Side-chain variants of a minibinder against YbeY

The target is endoribonuclease YbeY from Planctomycetaceae.

Target sequence: MPTSENDSIEIIDEQNVYKIDHACLLISINRILEHQQVAEAELSIVLLDNAAIHQWNRDTLEHDFPTDVITFALNDPDFPRGNNRLEGELLVSVEMAVQLSKEVGWAVEQECTLYVLHGILHLLGYDDLNEADQLKMRKKEREVLLHLGIHPNPQDDRWAGL

Starting binder sequence: MPTVTEVKRRLRRVLRELMKILRDVEELEDDEVREEMAEQVRELILAVADAIFPEGGGWWARAEGSVRAR

Modelled complex:
């Protein structure tokens, strides 16, 4: 089984909605980190269903609505990009990925990779709280996905106008 | 000698277990026990999270819609 350098990336699968190939996901994560020039990473990727991630959102963040990914930054308050370590935990709803991948016309694994990428970009300091930041985030997401050989369906309007 | 990283890794495991416990508590049939235990477990969750995350640090959730919705 391939692992990242010194077990720096852990996938914790706590759902049974869809069988995710953990080795392939690990490869994608390592390629994302290399593309973003991250020297060291300690990441936990927790795969959940909608009920579980909704519980996290409700009970830790007091948000009572569905979500696709929750990102916890665990590194020092001084979070310099390009530092020695990127440290965090990503909670990803595989069930949401199953639902949306059908709507936008690509594989469940590709949608999950987007959620993980989105979380990693947050850890790297990207934000999406306003329209301008959302555009920057989406452009970077497309750039990285293309680097991975992942091509959004032309009908997926999340990428329109990029 | 334990490191900060090792202690935080163990605290993350505790946090994940507490979330599972909270889910089970919310399935209890006794309304009064369920509500009281859920409140207590939520307080534990917040305390462990505070131990892991610096004040002013690292709690971000994405609302449905940034990656999914239009």
């Amino acid at each position: 089984m391939p692992t990242s350098e010194n077990d720096s990336i852990e996938i914790i699968d706590e759902q049974n909605v869809y069988k995710i190939d953990h080795a392939c996901l690990l490869i994608s994560i390592n390629r994302i980190l290399e593309h973003q020039q991250v020297a060291e990473a300690e990441l936990s990727i927790v795969l959940l269903d909608n009920a579980a991630i909704h519980q996290w959102n409700r009970d830790t963040l007091e948000h009572d609505f569905p979500t696709d990914v929750i990102t916890f930054a665990l590194n020092d308050p001084d979070f310099p990009r390009g530092n020695n370590r990127l440290e965090g935990e990503l909670l990803v709803s595989v069930e949401m990925a199953v639902q949306l991948s059908k709507e936008v016309g690509w594989a469940v694994e590709q949608e999950c990779t987007l959620y993980v990428l989105h979380g990693i970009l947050h850890l790297l300091g990207y934000d999406d709280l306003n329209e301008a930041d959302q555009l920057k985030m989406r452009k970077k997401e497309r750039e990285v996905l293309l680097h991975l050989g992942i091509h959004p369906n032309p009908q997926d309007d999340r990428w329109a106008g990029l | 000698m334990p490191t900060v990283t090792e202690v935080k890794r163990r605290l993350r495991r505790v946090l994940r277990e507490l979330m599972k416990i909270l889910r089970d508590v919310e399935e209890l049939e006794d309304d009064e026990v369920r509500e009281e235990m859920a409140e207590q477990v939520r307080e534990l969750i917040l305390a462990v999270a505070d131990a892991i995350f610096p004040e002013g640090g690292g709690w971000w959730a994405r609302a449905e819609g940034s990656v999914r919705a239009r």

Every structure and outcome here comes from computed predictions rather than from measurement.

The first design changes Ala63 to Gly in the binder's C-terminal loop, and predicted affinity holds level. Ala63 only grazes target Thr67, whereas the glycine backbone forms a hydrogen bond to it. Further along, binder Ser66 loses its hydrogen bond to target Asp128, so gain and loss may cancel. The starting sequence remains the working design.

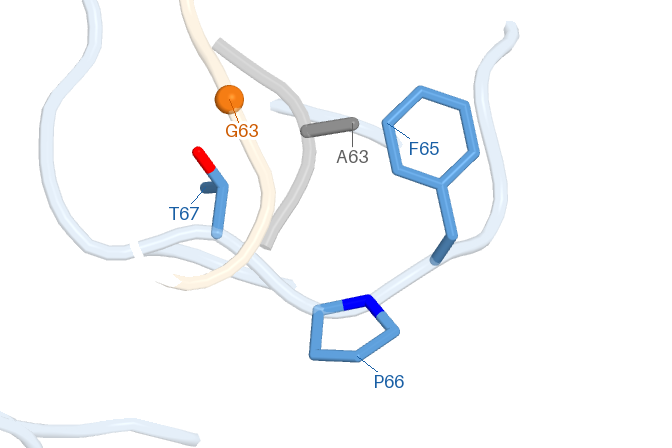
Ala63 to Gly, with the old side chain in gray, the new residue in orange, and target Phe65, Pro66 and Thr67 in blue. Dashes in these pictures mark polar contacts in a single prediction; the text follows the consensus of the predictions, so the two can differ.

Trp59 to Asn and Arg62 to Ser, made together in the same loop, leave the prediction about where it was. Position 59 moves from target Thr60 to Leu61, and position 62 trades a faint contact with target His122 for one with Val69. The binder shifts, losing the salt bridges from its Arg12 to target Glu42 and from its Glu26 to target Arg58, while Glu26 also escapes the like charge of target Asp59. Neither large side chain appears essential in this setting, and neither edit is kept.

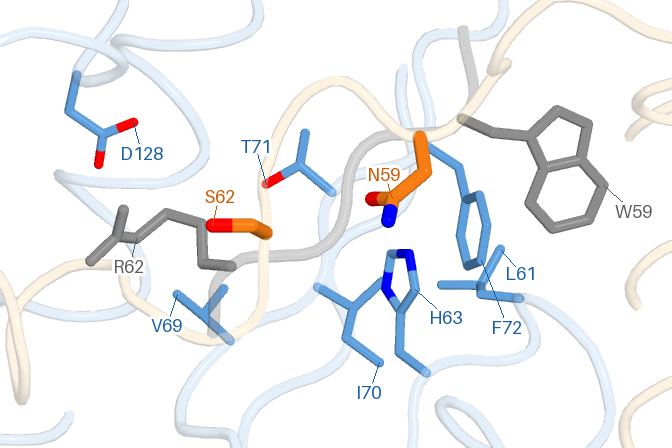
Trp59 to Asn and Arg62 to Ser, with target residues including Leu61, Val69 and Phe72.

The next design pairs Arg23 to Tyr in the first helix with Val67 to Glu in the loop, and it comes out behind in the prediction. In the working design, Arg23 rests on target Ala52, and Val67 lies among target Asp68, Leu114, Tyr115 and His118. The variant cannot be placed reliably, so its contacts are unknown. A carboxylate would plausibly be unwelcome in a partly nonpolar site beside an aspartate, but either edit could be responsible.

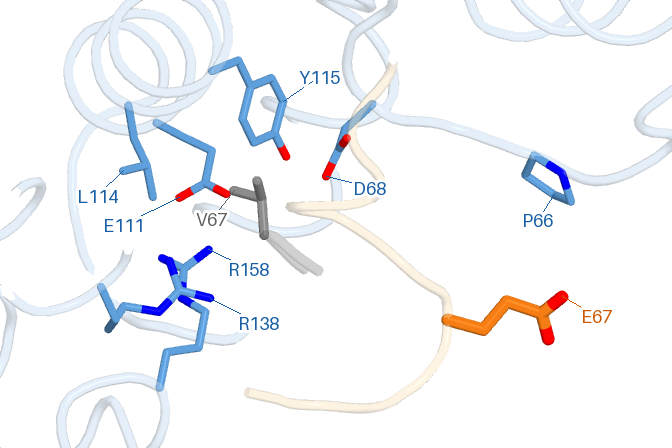
Val67 to Glu, with the variant laid onto the earlier pose near target Asp68, Leu114 and Tyr115.

With Gly58 to Ala in the loop, the design ties with the working design. Neither residue holds a steady contact with the target. Salt bridges disappear elsewhere, from binder Arg12, Glu26 and Arg42 to target Glu42, Arg58 and Asp59 respectively. The level result suggests that these charge pairs contribute little in this pose, as is common when water competes for the charges.

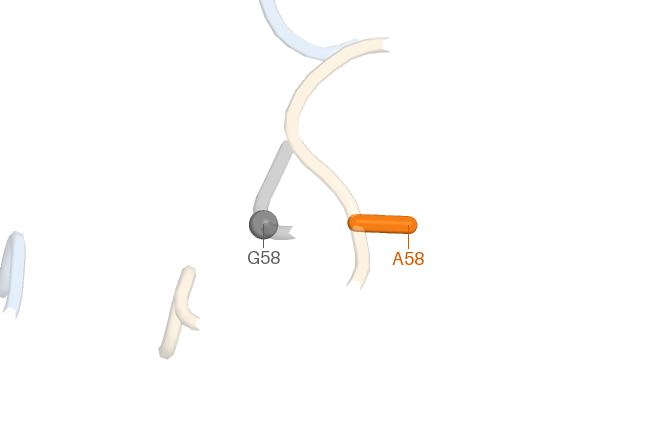
Gly58 to Ala, with the old binder laid onto the new pose and no target residue near enough to draw.

Changing binder Trp59 to Phe makes no appreciable difference to predicted affinity. The tryptophan leans on target Thr60, while the smaller ring lies against Leu61 and Phe72. Those nonpolar partners suit phenylalanine, but the exchange seems to be an even one, and Trp59 stays.

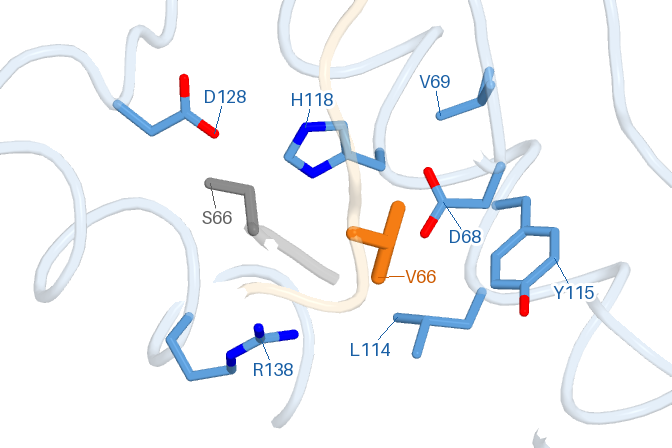
Ser66 to Val, with target residues including Asp68, Asp128 and Arg138.

That close-up belongs to a separate design, which precedes the Phe59 variant in the series. It combines Arg23 to Gly in the first helix with Ser66 to Val in the loop, and predicted affinity falls. Ser66 normally makes a hydrogen bond to target Asp128 and another, through its backbone, to Arg138. Valine has no hydroxyl to offer the aspartate, while glycine removes the side chain that meets target Ala52 and may loosen the helix. Both explanations are tentative, since the variant has no dependable placement and the edits are not tested separately. Like the Phe59 variant, it is set aside.

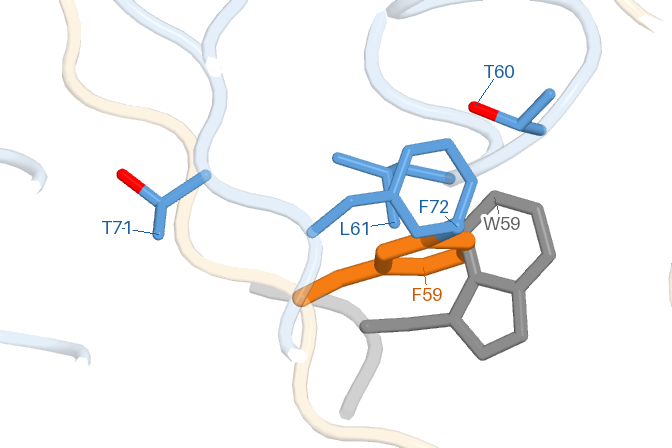
Trp59 to Phe, with target Thr60, Leu61, Thr71 and Phe72.

Phe53 to Val, just past the binder's second helix, also draws level with the working design. Phenylalanine reaches both Phe72 and Leu74 of the target, and the shorter valine reaches only Leu74. The contact between the two rings apparently carries little weight here.

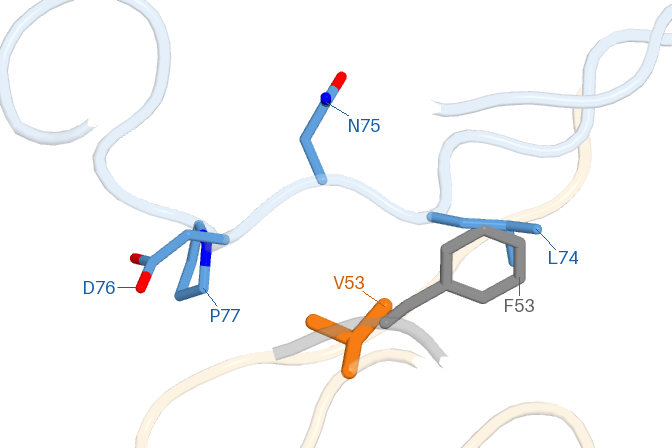
Phe53 to Val, with the old binder laid onto the new pose beside target Leu74, Asn75, Asp76 and Pro77.

The next edit is Arg12 to Phe in the first helix, and predicted affinity rises sharply. Arginine forms salt bridges with target Glu42, Glu87 and Glu89 and touches Leu74. Phenylalanine instead settles against Trp56, Phe72, Leu91 and Glu89 as the binder shifts. Binder Thr5, Arg16 and Trp59 gain contacts with target Glu87, Trp56 and His63 respectively, while binder Ser66 and Val67 lose some of theirs. The likely reason for the gain is that covering this nonpolar patch is worth more than pairing with the acids around it. This becomes the working design.

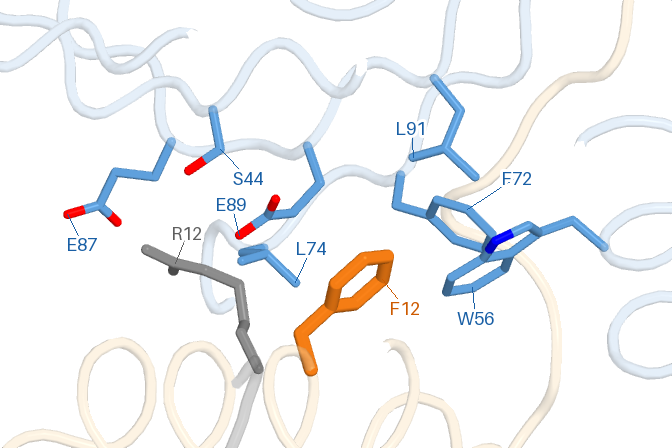
Arg12 to Phe, with target residues including Trp56, Phe72, Leu74, Glu89 and Leu91.

A design carrying both Phe12 to Met and Ala63 to Gly comes out ahead in the prediction. Methionine keeps target Trp56, Phe72 and Glu89 as neighbors and reaches Leu74 in place of Leu91. Position 63 leaves target Phe65 and only brushes Pro66, Thr67 and Asp68. Binder Thr5 and Lys8 gain hydrogen bonds to the target backbone at Asp76 and Asn75, and binder Arg9 gains a salt bridge with Glu42, although binder Arg62 loses a backbone bond to Thr67. A flexible nonpolar chain may let the helix seat more closely. Gly63 alone is neutral in the starting design, which hints at methionine as the cause, but the pose has since changed and Met12 is not isolated. Both edits pass into the working design.

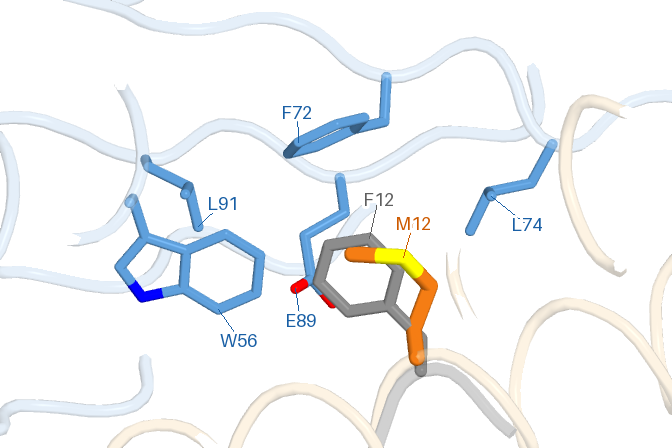
Phe12 to Met, with target Trp56, Phe72, Leu74, Glu89 and Leu91.

Arg62 to Trp in the loop leaves predicted affinity essentially unchanged. In the current pose, the arginine pairs with target Asp68 and Glu141 and hydrogen-bonds to His118, but sits near the positive charge of Arg138. Tryptophan replaces these interactions with packing against target Asp68, Val69, Tyr115 and His118, and binder Glu64 picks up a contact with target Arg158. Both residues make main-chain hydrogen bonds with target Asp68 and Val69, which may explain why such different side chains fare alike. Arg62 stays.

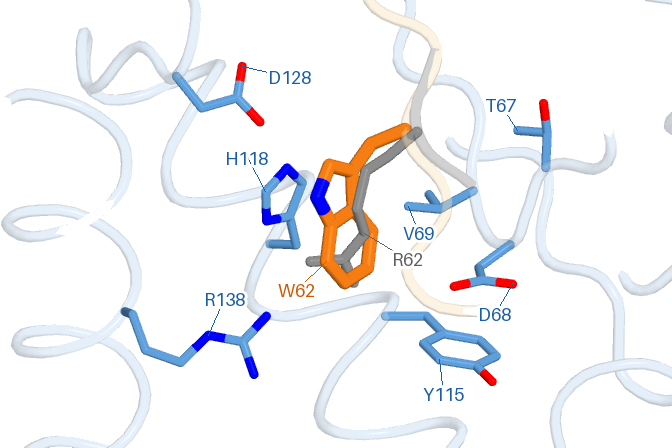
Arg62 to Trp, with target residues including Asp68, Val69, Tyr115 and His118.

Glu26 to Tyr, in the first helix, produces another tie. The edit removes a negative charge from beside target Asp59, which might be expected to help. However, the tyrosine hardly reaches that residue, and binder Arg23 loses its contact with target Ala52. Position 26 may be too peripheral for the repulsion to matter.

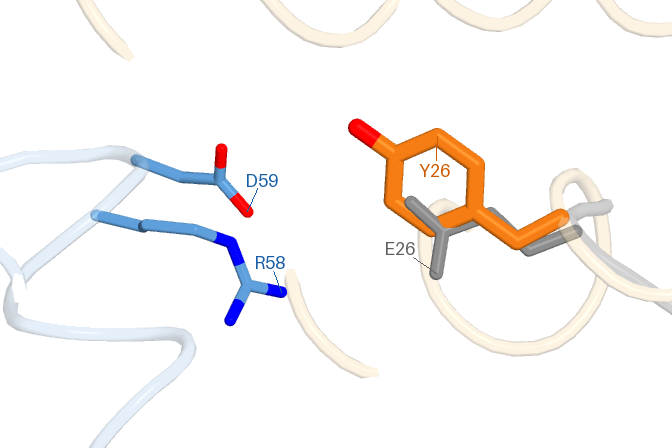
Glu26 to Tyr, with target Arg58 and Asp59.

Thr5 to Ser in the first helix and Phe53 to Tyr in the loop together come out neither ahead nor behind. Serine preserves threonine's hydrogen bonds to target Glu87 and to the backbone of Leu74 and Asp76. Tyrosine stays against target Phe72 and adds both packing and a hydrogen bond to the backbone at Ala73. Meanwhile, binder Arg9 exchanges hydrogen bonds to target Glu42 and Ser44 for a salt bridge with Glu87, and binder Met19 loses its backbone bond to target Gln55. The polar contacts seem to be redistributed without net benefit, and neither edit is kept.

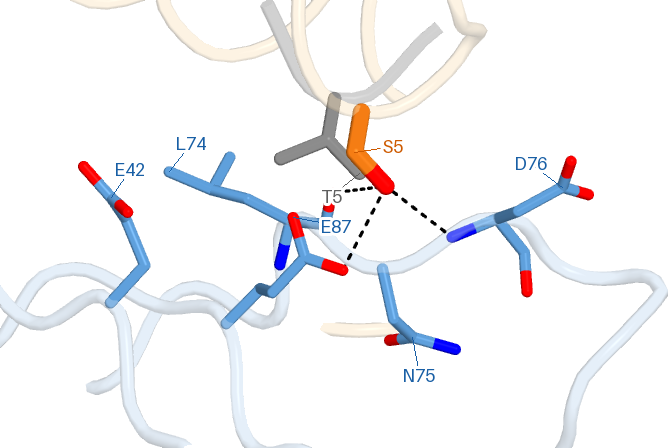
Thr5 to Ser in the paired design, with target residues including Leu74, Asp76 and Glu87.

Predicted affinity is steady after Val67 to Leu, near the binder's C terminus. Valine here lies against target His63 and Phe65, whereas leucine finds no lasting partner. The backbone of binder Arg62 gains a hydrogen bond to target Thr67 and loses one to Asp68. Giving up the valine's contacts at no evident cost suggests that this end of the loop is loosely held.

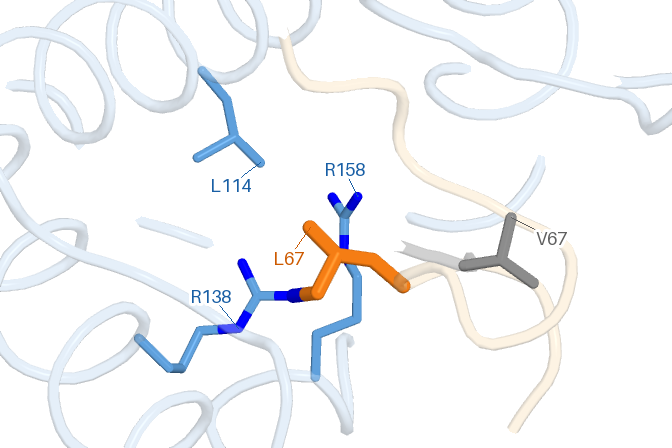
Val67 to Leu, with the old binder laid onto the new pose near target Leu114, Arg138 and Arg158.

Thr5 to Lys puts the design behind in the prediction. Lysine forms salt bridges with target Glu42 and Glu87, but gives up threonine's hydrogen bonds to the backbone of Leu74 and Asp76. Binder Lys8 also loses its hold on target Leu74 and Asn75, and binder Trp60 parts from target Arg81. A short hydroxyl side chain probably pins the helix to this target loop in a way that a long charged one cannot, even with complementary acids nearby.

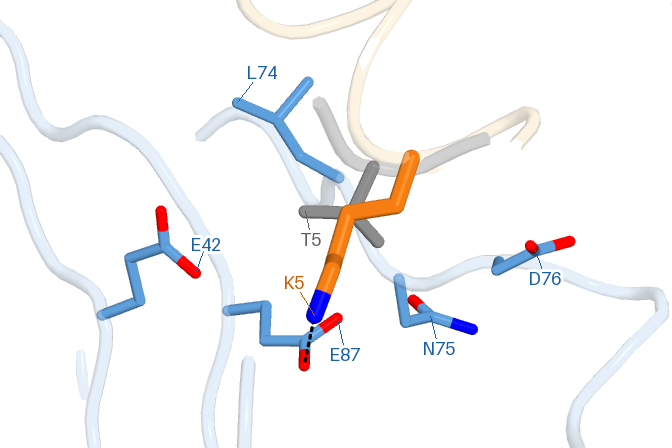
Thr5 to Lys, with target Glu42, Leu74, Asn75, Asp76 and Glu87.

On its own, Thr5 to Ser matches the working design in the prediction. The hydrogen bonds to target Leu74, Asp76 and Glu87 survive, though the packing against Glu87 goes. Binder Arg9 again loses its hydrogen bonds to target Glu42 and Ser44, while binder Arg23 gains one to Gln55. Set beside the lysine result, this suggests that the hydroxyl matters more than the methyl group. Thr5 is retained.

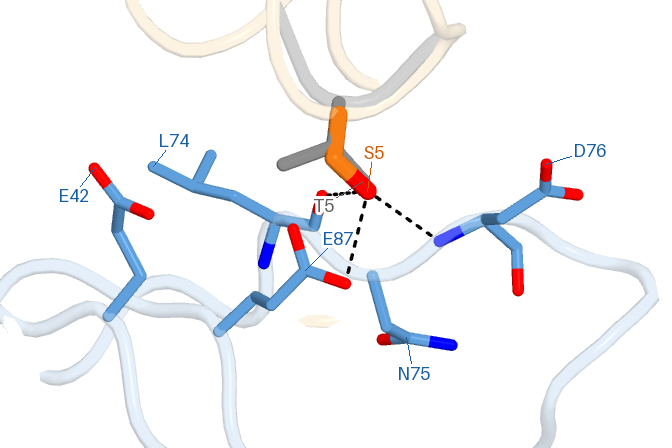
Thr5 to Ser alone, with target Glu42, Leu74, Asn75, Asp76 and Glu87.

With Ala49 to Phe in the second helix, predicted affinity rises. Alanine makes no consistent contact, while the ring reaches target Thr60, Leu61 and Phe72. Since binder Met12 also touches Phe72, the edit probably extends the same buried nonpolar area from the other helix. Elsewhere, binder Arg23 moves from target Ala52 to a hydrogen bond with Gln55, and binder Glu64 meets target Phe65. Binder Leu22 loses contact with target Asp59, and binder Arg62 loses its main-chain bond with Asp68. Phe49 joins the working design.

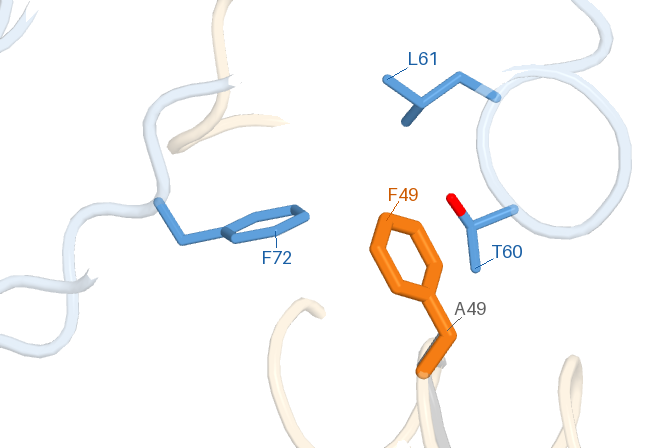
Ala49 to Phe, with target Thr60, Leu61 and Phe72.

Lys20 to Arg, in the first helix, does not move the prediction appreciably. Either side chain forms a salt bridge with target Glu14, so the shape of the positive group appears unimportant. Lys20 stays.

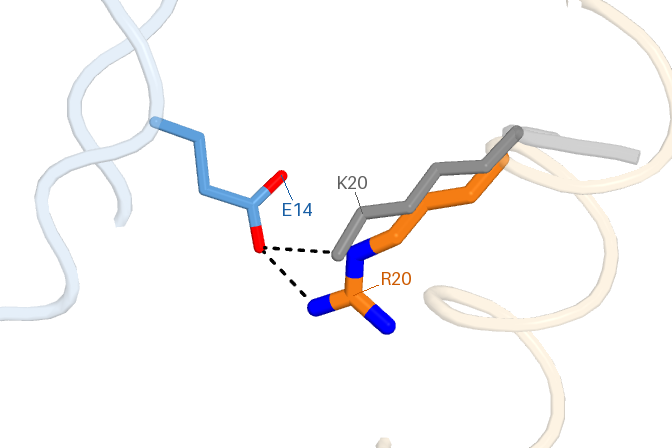
Lys20 to Arg, with target Glu14.

The best design overall carries Arg12 to Met, Ala49 to Phe and Ala63 to Gly. It comes out far ahead of the start in the prediction, and its interface is modelled with confidence.

Its sequence is: MPTVTEVKRRLMRVLRELMKILRDVEELEDDEVREEMAEQVRELILAVFDAIFPEGGGWWARGEGSVRAR

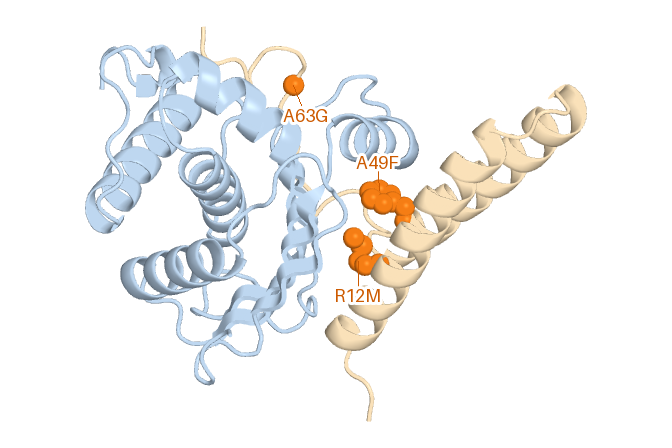
The whole final complex, with the target in pale blue, the binder in pale orange and the side chains that differ from the start as orange spheres.

Above all, the predictions favor a binder that covers the nonpolar surface around target Trp56, Phe72 and Leu74, extending to Leu61. Binder position 12 does best with a sizeable hydrophobic side chain, methionine or phenylalanine, and position 49 does better with an aromatic ring than with alanine. Binder Leu15, Arg16 and Met19 also surround target Trp56 in the model, though no edit tests them. At binder position 5, the preference is for threonine or serine, whose hydroxyl can bond to the target's backbone near Leu74.

In the final model, the binder's loop lies along a target strand, with main-chain hydrogen bonds from Gly58 and Trp60 to target Ala73 and Thr71. The substitutions tried at binder positions 20, 26, 53, 58, 59 and 62 bring no clear change. The predictions disfavor long positive side chains at positions 5 and 12, despite the salt bridges they form with the target's glutamates. They also disfavor replacing binder Arg23 alongside Val67 to Glu or Ser66 to Val, although the responsible edit in each pair remains unresolved.